Interviewer: The target is small ribosomal subunit protein bS20 from Planctomycetota: MPNTESAKKRVRQSAERNARNLWRKRRLKSDTGDFAKAIIGGDPVVAAAEMRKAARTLDKIAATGTIHKNTAARKKSRMAAKLATLTKAK

The starting binder is a nanobody, numbered sequentially along its chain: QVQLQESGGGLVQAGGSLRLSCAASGYISDADAMGWYRQAPGKEREFVAAIISDGFTIYADSVKGRFTISRDNAKNTVYLQMNSLKPEDTAVYYCAAVRTSSGAKTYWGQGTQVTVSS

The predicted pose of the binder on its target:
């Protein structure tokens, strides 16, 4: 018979991982919104700082396996392209 | 307490080069992004270049290919190498730094004058 204490430990550890992943996904949504606001504000240095914050969150989420590393890379590339739109001549 | 200190400005002939430095200290030394803006007399301040602490760079179209921004993370110093200078580059150059903790506040240096004579 499987060890019941081992099973209880695994359930607790899984719930804890799920809670941390949820908080990270909520953080990413907030970070993505801050970047979008910075793009609307039109200041390239501010937008660059917000992009870094969002990229850090993406890297943490990818490291947990919650999203694929290619998904994180694609999202970072899209943010970089958005940022580039602020450097064009008016 | 000085948090951003620019240096390296001066007078240079058209076609010449200058290297600007901006040293970050204290609270601002962990900024998420740093960059340069410039303001010519009678004109609005305009973006020049930025660097994120992981090395990603962006440039205004007017300076791309002539200016290079770089960062020495150990010294918390950002450099702007300005090559092929034109009279139109004449301005006060301001270092800027942004921390995203608590609202992405921008911190400014005092500025350094760059004058390019024709």
């Amino acid at each position: 018979m499987p060890n019941t204490e081992s099973a209880k430990k695994r359930v607790r550890q899984s719930a804890e991982r799920n809670a941390r992943n949820l908080w990270r996904k909520r953080r990413l949504k907030s970070d993505t919104g801050d970047f979008a606001k910075a793009i609307i504000g039109g200041d390239p240095v501010v937008a660059a700082a917000e992009m870094r914050k969002a990229a850090r969150t993406l890297d943490k989420i990818a490291a947990t396996g919650t999203i694929h590393k290619n998904t994180a890379a694609r999202k970072k590339s899209r943010m970089a392209a958005k940022l580039a739109t602020l450097t064009k001549a008016k | 307490q000085v948090q951003l200190q620019e240096s390296g400005g001066g007078l240079v002939q058209a076609g010449g080069s200058l290297r600007l430095s901006c040293a970050a200290s204290g609270y601002i030394s962990d900024a998420d992004a740093m960059g340069w803006y410039r303001q010519a007399p009678g004109k609005e301040r305009e973006f020049v270049a930025a660097i994120i602490s992981d090395g990603f760079t962006i440039y205004a179209d007017s300076v791309k290919g002539r200016f290079t921004i770089s960062r020495d993370n150990a010294k918390n110093t950002v450099y702007l190498q300005m090559n092929s200078l034109k009279p139109e580059d004449t301005a006060v150059y301001y270092c800027a730094a942004v921390r995203t903790s608590s609202g992405a506040k921008t911190y400014w240096g005092q500025g350094t004058q760059v004058t390019v004579s024709s």

Where do they meet?

Designer: On a mostly helical face of the target, with a hydrophobic stretch around P44, V45, A48 and A49, flanked by charged residues. The nanobody uses all three CDR loops, plus framework residues such as Y37 and F47. Every structure and outcome here is computed, with no measured affinity behind it. Each variant is compared with the baseline, the best design so far.

Interviewer: Take I58->F, Y59->V, V98->A and T100->S together. Binder I58 rests on target P44, L83 and T87, and Y59 grazes T87. In CDR3, V98 covers target V45, V46 and A49, while T100 meets A49, E50 and K53.

Designer: Predicted binding is about unchanged. F58 shifts to target M51, A80 and L83, and both smaller CDR3 residues let go of A49. Binder T106 gains a hydrogen bond to target D43, while binder D61 loses its backbone bond to T87. The trades may cancel.

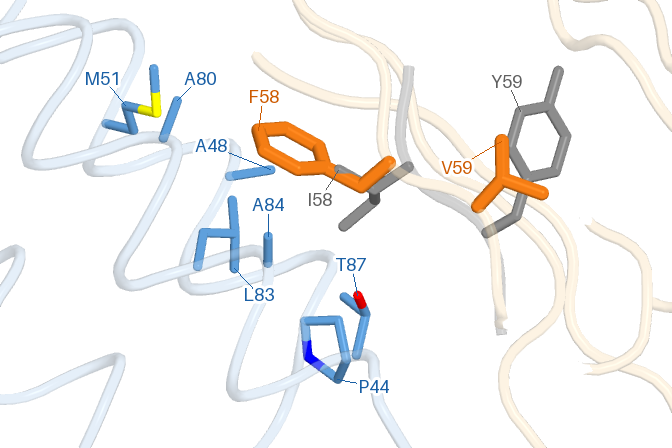
I58->F and Y59->V near target M51, L83 and T87, with old side chains gray, new ones orange and target residues blue. The close-ups each come from a single predicted structure, whose polar contacts are dashed; some don't hold up in repeat predictions, and the text doesn't count them.

Interviewer: What about A33->L, I52->V, S53->G and F56->Y? Binder A33 sits on target A48 and A49, I52 on A48 and R52, and F56 on M51 and A80. Binder S53 hydrogen-bonds to R52.

Designer: That is a large predicted loss, with no reliable placement on the target. Leucine may crowd the close fit at 33, and glycine cannot make serine's side-chain bond, but the mutations can't be separated.

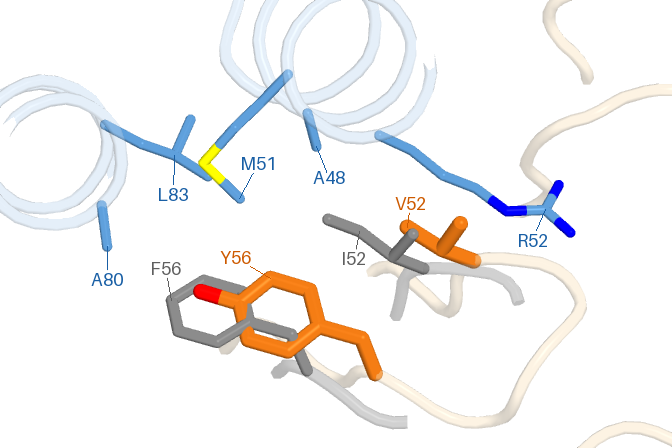
F56->Y and I52->V near target A48, M51, R52 and A80.

Interviewer: And G35->I alone? That binder glycine just brushes target V45.

Designer: It is expected to be a much weaker binder, and its position becomes uncertain. Glycine has no side chain, so I infer that a branched one takes space that V45 or the nanobody itself needs.

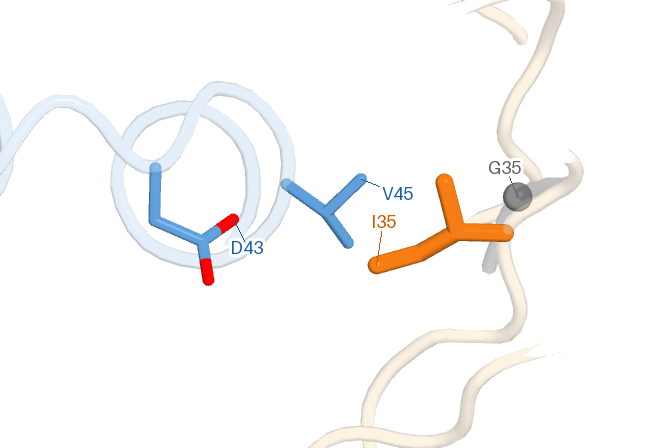
G35->I beside target D43 and V45.

Interviewer: Consider F56->I with V98->K. The binder's ring lies against target M51 and A80, its valine against V45, V46 and A49.

Designer: The pair is predicted to impair binding. I56 keeps only target M51, and K98 loses V45. Shorter reach at 56, a charge on a hydrophobic patch, or both could be responsible.

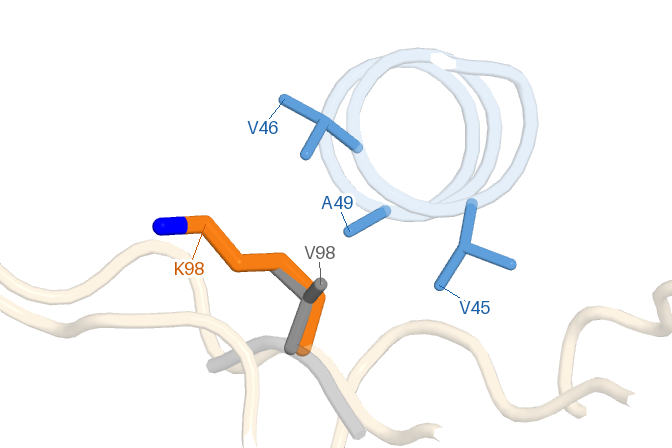
V98->K with target V45, V46 and A49.

Interviewer: How do I28->T, S53->D, D54->V and V98->A fare? Binder I28 has no lasting contact, S53 and D54 both engage target R52, and V98 covers V45, V46 and A49.

Designer: The prediction hardly moves. Binder D53 and D32 form salt bridges with target R52, but T28 and V54 hold no contact, A98 gives up A49, and the backbone bond to T87 goes. New charge pairing may offset those losses.

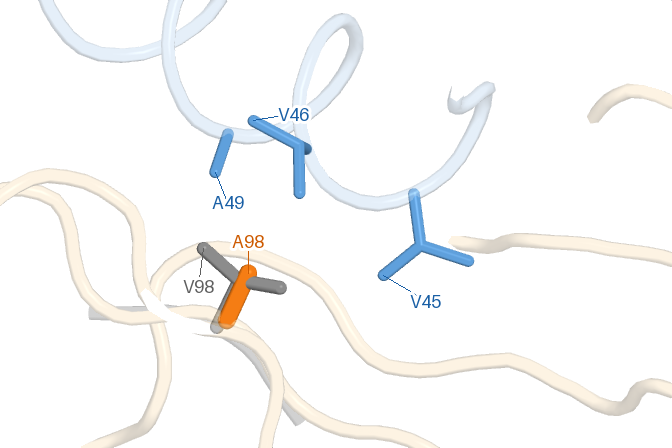
V98->A with target V45, V46 and A49.

Interviewer: Now G35->L with D54->F, where the binder's glycine skims target V45 and its aspartate leans on R52.

Designer: This is a far poorer predicted binder, without a dependable docking arrangement. Bulk at 35 is the likely cause, since isoleucine alone did the same, so we learn little about F54.

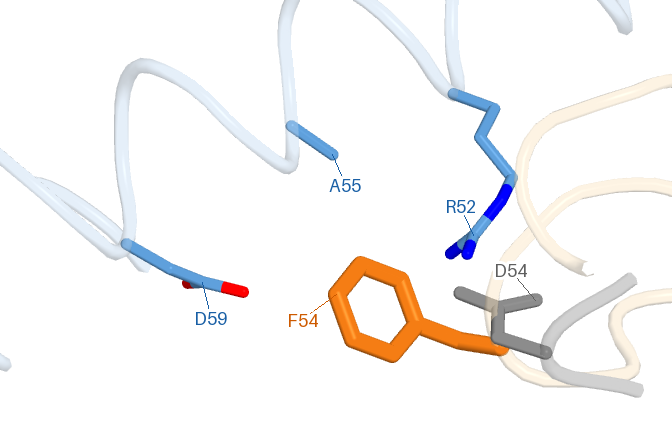
D54->F near target R52, with the variant laid onto the earlier design's pose.

Interviewer: What does G35->Y do, at that same light contact with target V45?

Designer: It is predicted to impair binding severely, and no convincing complex emerges. An aromatic ring apparently fits no better than the branched side chains.

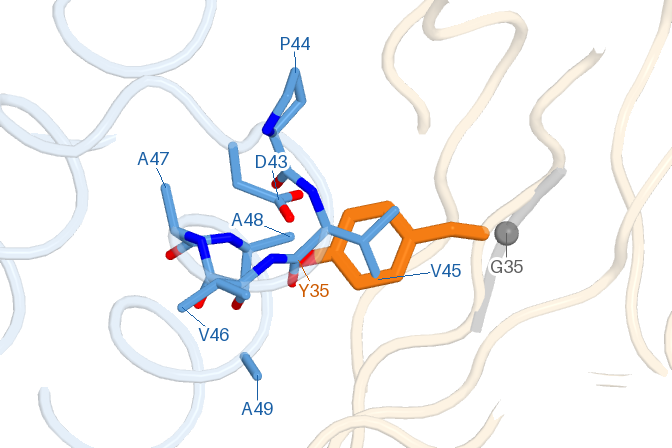
G35->Y near target D43, V45 and A48, overlaid on the earlier design's pose.

Interviewer: Take A33->R, F56->K, I58->L and A104->G. Binder A33 touches target A48 and A49, F56 touches M51 and A80, and I58 touches P44, L83 and T87. Binder A104 only grazes V46 and E50.

Designer: They bring a large predicted loss and leave the binding geometry unresolved. Positive charges at 33 and 56 would face hydrophobic surface near target R52, a plausible problem, though no mutation is isolated.

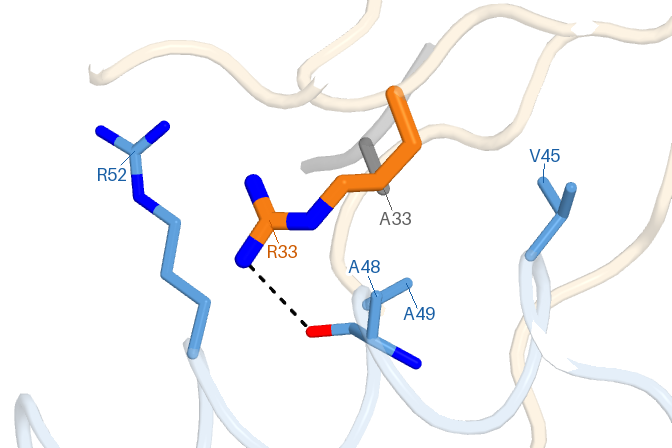
A33->R near target A48, A49 and R52.

Interviewer: And F56->M with T106->N? Binder F56 contacts target M51 and A80, and T106 lightly meets V46.

Designer: Expected binding stays level. M56 keeps both contacts, suggesting that a long, flexible hydrophobic chain can stand in for the ring. Binder N106 hydrogen-bonds to target D43, while the backbone bond to T87 is lost. The starting design remains the baseline.

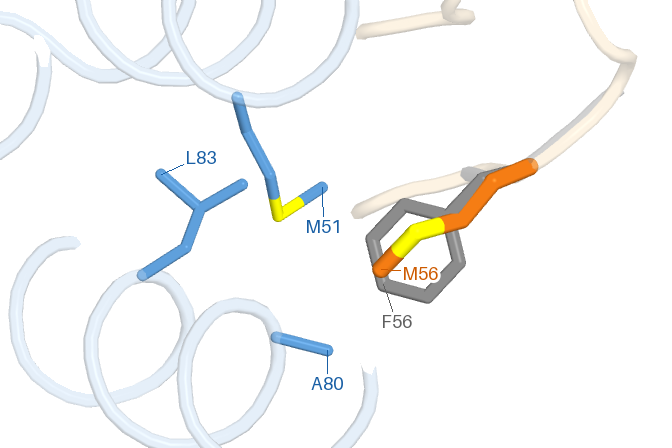
F56->M with target M51, A80 and L83.

Interviewer: What about D54->R by itself, replacing the binder aspartate that rests against target R52?

Designer: It is a better predicted binder and becomes the baseline. R54 makes no lasting target contact, while binder F56 now reaches target L83. The loop may settle differently, but the contacts don't really explain why removing an acid beside an arginine helps.

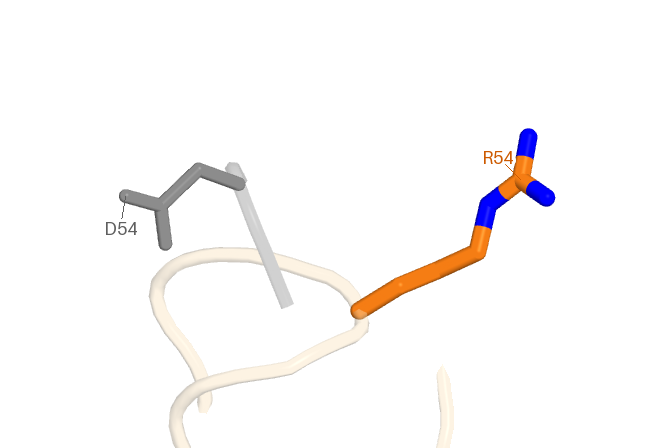
D54->R, with the old binder laid onto the new pose and no target residue close enough to draw.

Interviewer: With R54 in place, what does A104->M do? The binder's alanine is at the fringe of target V46 and E50.

Designer: The variant is expected to be a much weaker binder. Yet M104 lies against target V46, A49 and E50, and binder D32 gains a salt bridge to R52. Those contacts don't account for the drop.

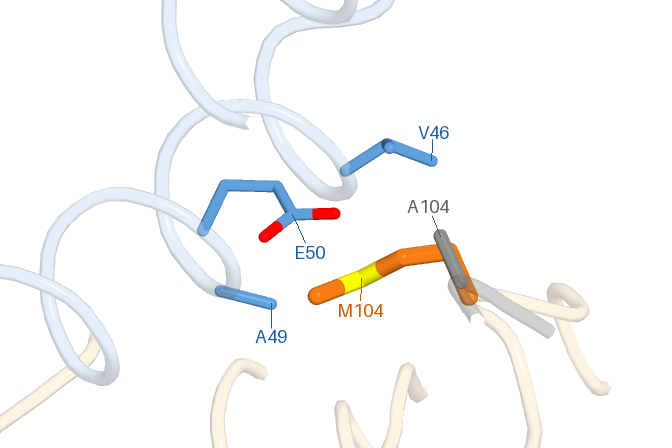
A104->M with target V46, A49 and E50.

Interviewer: And I52->Y, where the binder's isoleucine sits against target A48 and R52?

Designer: That is a predicted loss. Y52 keeps target A48 but leaves R52 for M51 and L83. The ring may be too large for the original spot, pushing it toward the surface that binder F56 uses.

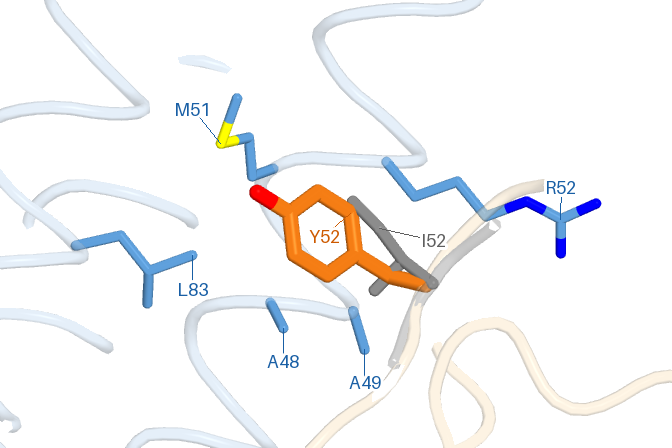
I52->Y among target A48, M51, R52 and L83.

Interviewer: Consider G35->W with Y59->E. Binder G35 is just within reach of target V45, and Y59 now makes a backbone hydrogen bond to T87.

Designer: This is a much poorer predicted binder, with no trustworthy placement. Tryptophan probably overfills position 35, which obscures any effect of E59.

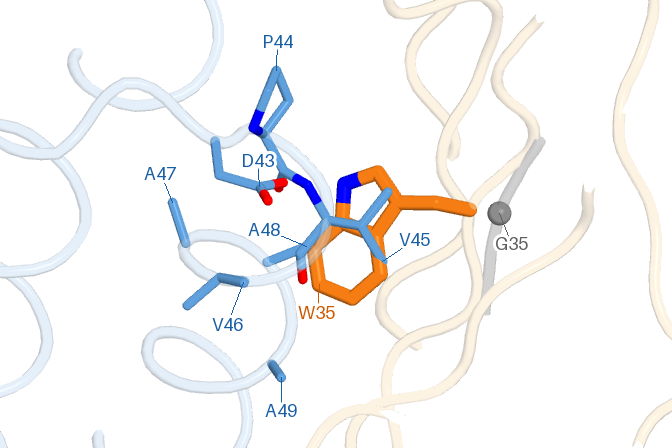
G35->W near target D43, V45 and A48, superposed on the earlier design's pose.

Interviewer: How about M34->V and T100->N? Binder M34 grazes target V45, and T100 spans A49, E50 and K53.

Designer: Together they are predicted to impair binding greatly. V34 has no stable contact, and N100 retains only target A49. Binder D32 loses A49, and A33 trades A48 for V45. Residue 34 usually points into a nanobody's core, so CDR1 may have shifted, but either mutation could matter.

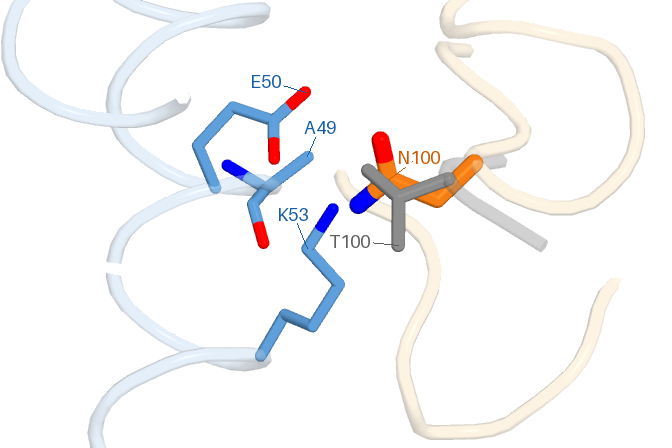
T100->N with target A49, E50 and K53.

Interviewer: Now I52->T with R54->V. Binder I52 contacts target A48 and R52, while R54 holds on to nothing.

Designer: The pair gives a predicted gain, and both are carried into the baseline. T52 keeps target A48 and V54 takes over R52, though binder F56 loses L83. Compact side chains may fit better here, with valine against the arginine's hydrocarbon stem. Neither can claim the credit alone.

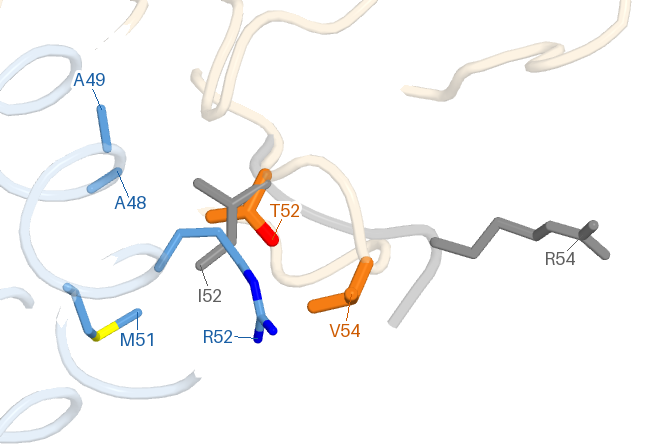
I52->T and R54->V near target A48 and R52.

Interviewer: What of T52->Y, S53->I, F56->W and T100->E? Binder T52 touches target A48, S53 now only skims R52, F56 meets M51 and A80, and T100 meets A49, E50 and K53.

Designer: Expect a far weaker binder, whose orientation is left uncertain. Tyrosine at 52 was already unfavorable alone. Extra bulk in CDR2, or an acid near target E50, could add to that.

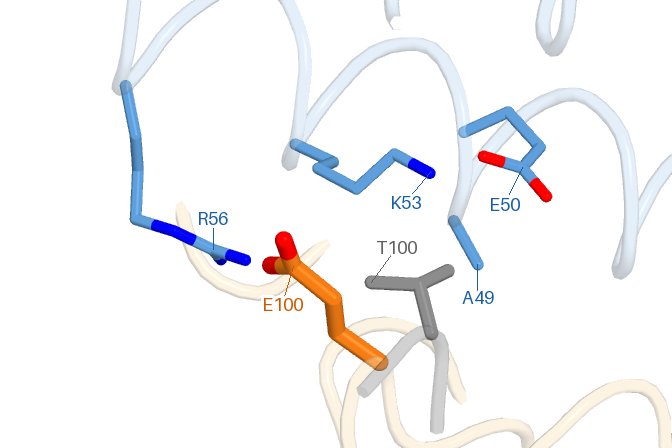
T100->E near target A49, E50 and K53, laid onto the earlier design's pose.

Interviewer: And T52->F alone, at that contact with target A48?

Designer: It is a large predicted loss. F52 reaches target A48, A49 and R52, but binder A33 loses A48 and A49, and D32 loses A49. Despite some new contacts elsewhere, the ring seems to displace CDR1 from the helix.

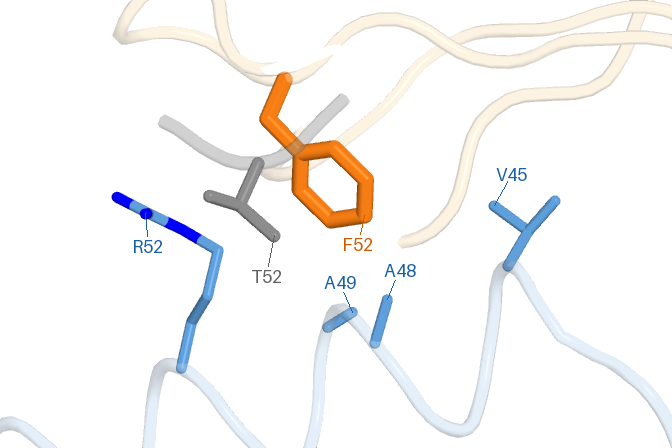
T52->F with target A48, A49 and R52.

Interviewer: Take G35->W, A50->V, S53->I and V54->I. Binder G35 and A50 both brush target V45, S53 brushes R52, and V54 rests on it.

Designer: The result is a far poorer predicted binder, with no credible docked structure. Every mutation adds bulk, and crowding at 35 may be enough to explain it.

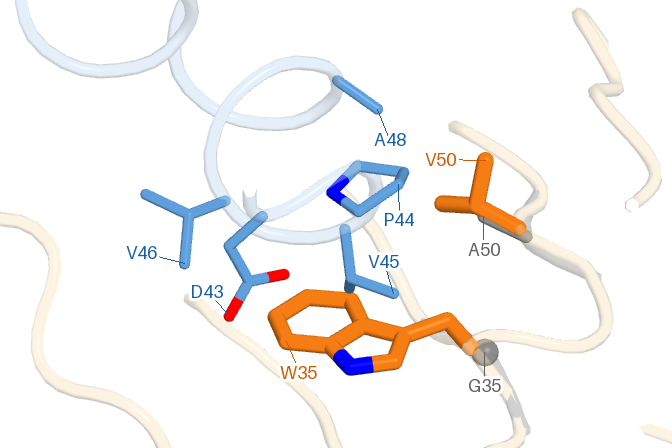
G35->W and A50->V around target V45, overlaid on the earlier design's pose.

Interviewer: What about I58->L, S102->L, A104->M and T106->A? Binder I58 lies on target L83 and T87, and S102 has no regular partner. Binder A104 grazes V46 and E50, and T106 grazes V46.

Designer: This set is predicted to improve binding and becomes the baseline. L58 keeps the same partners, L102 stays free, and A106 lightly touches target D43 and V46. M104 stretches across target D34, K37, A38, V46 and E50, although the backbone bonds to T87 are lost. Methionine alone was strongly unfavorable in an earlier baseline, so its value seems to depend on context. Perhaps the smaller residue at 106 lets it turn toward this new patch, but no variant isolates that.

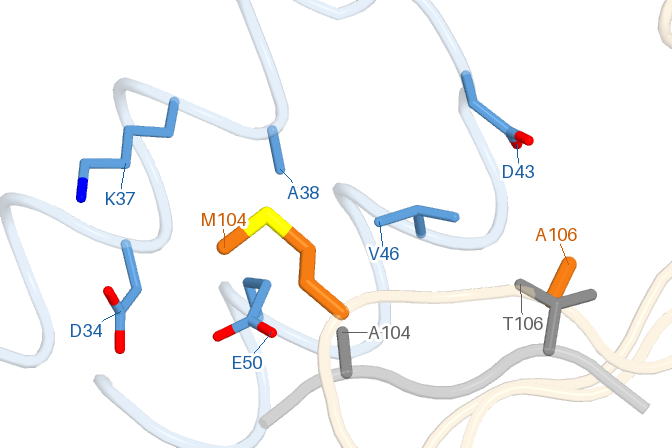
A104->M and T106->A near target D34, K37, A38, V46 and E50.

Interviewer: Which design comes out best overall?

Designer: That last variant, a far better predicted binder than the start, with a confidently modelled interface. It carries I52->T, D54->V, I58->L, S102->L, A104->M and T106->A.

Its sequence is: QVQLQESGGGLVQAGGSLRLSCAASGYISDADAMGWYRQAPGKEREFVAAITSVGFTLYADSVKGRFTISRDNAKNTVYLQMNSLKPEDTAVYYCAAVRTSLGMKAYWGQGTQVTVSS

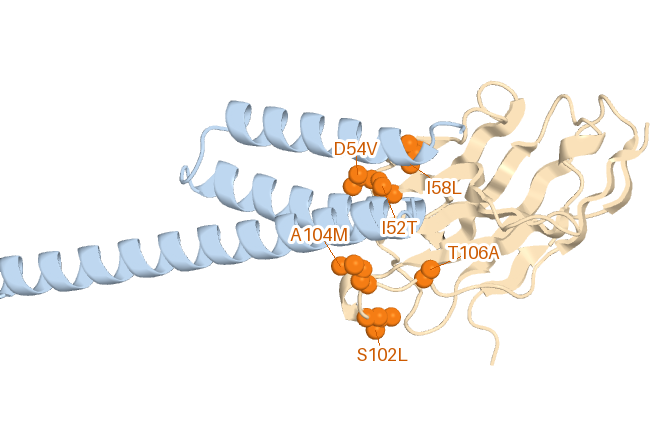
The final complex, with the target pale blue, the binder pale orange and side chains that differ from the start as orange spheres.

Interviewer: So what does this target want from a binder?

Designer: The predictions favor a close, mostly hydrophobic fit around target V45, A48 and A49. On the binder, that means a small A33, glycine at 35, aromatic Y37 and F47, V98, and T100 reaching toward target E50 and K53. Polar contacts flank this patch: binder Y37 hydrogen-bonds to target D43 and the V45 backbone, and binder D32 forms a salt bridge with target R56.

In CDR2, they favor compact residues at 52 and 54, such as threonine with valine. Phenylalanine or methionine at 56 covers target M51 and A80, and leucine or isoleucine at 58 covers L83 and T87. Methionine at binder 104 can extend the interface toward target K37 and A38, but is favored only alongside other mutations.

The clearest things to avoid are bulk at binder 35 and aromatic rings at 52. Positive charges at 33, 56 and 98 also look unfavorable, though they appear only in combinations. Added contacts alone don't ensure a predicted gain, especially when they cost existing ones.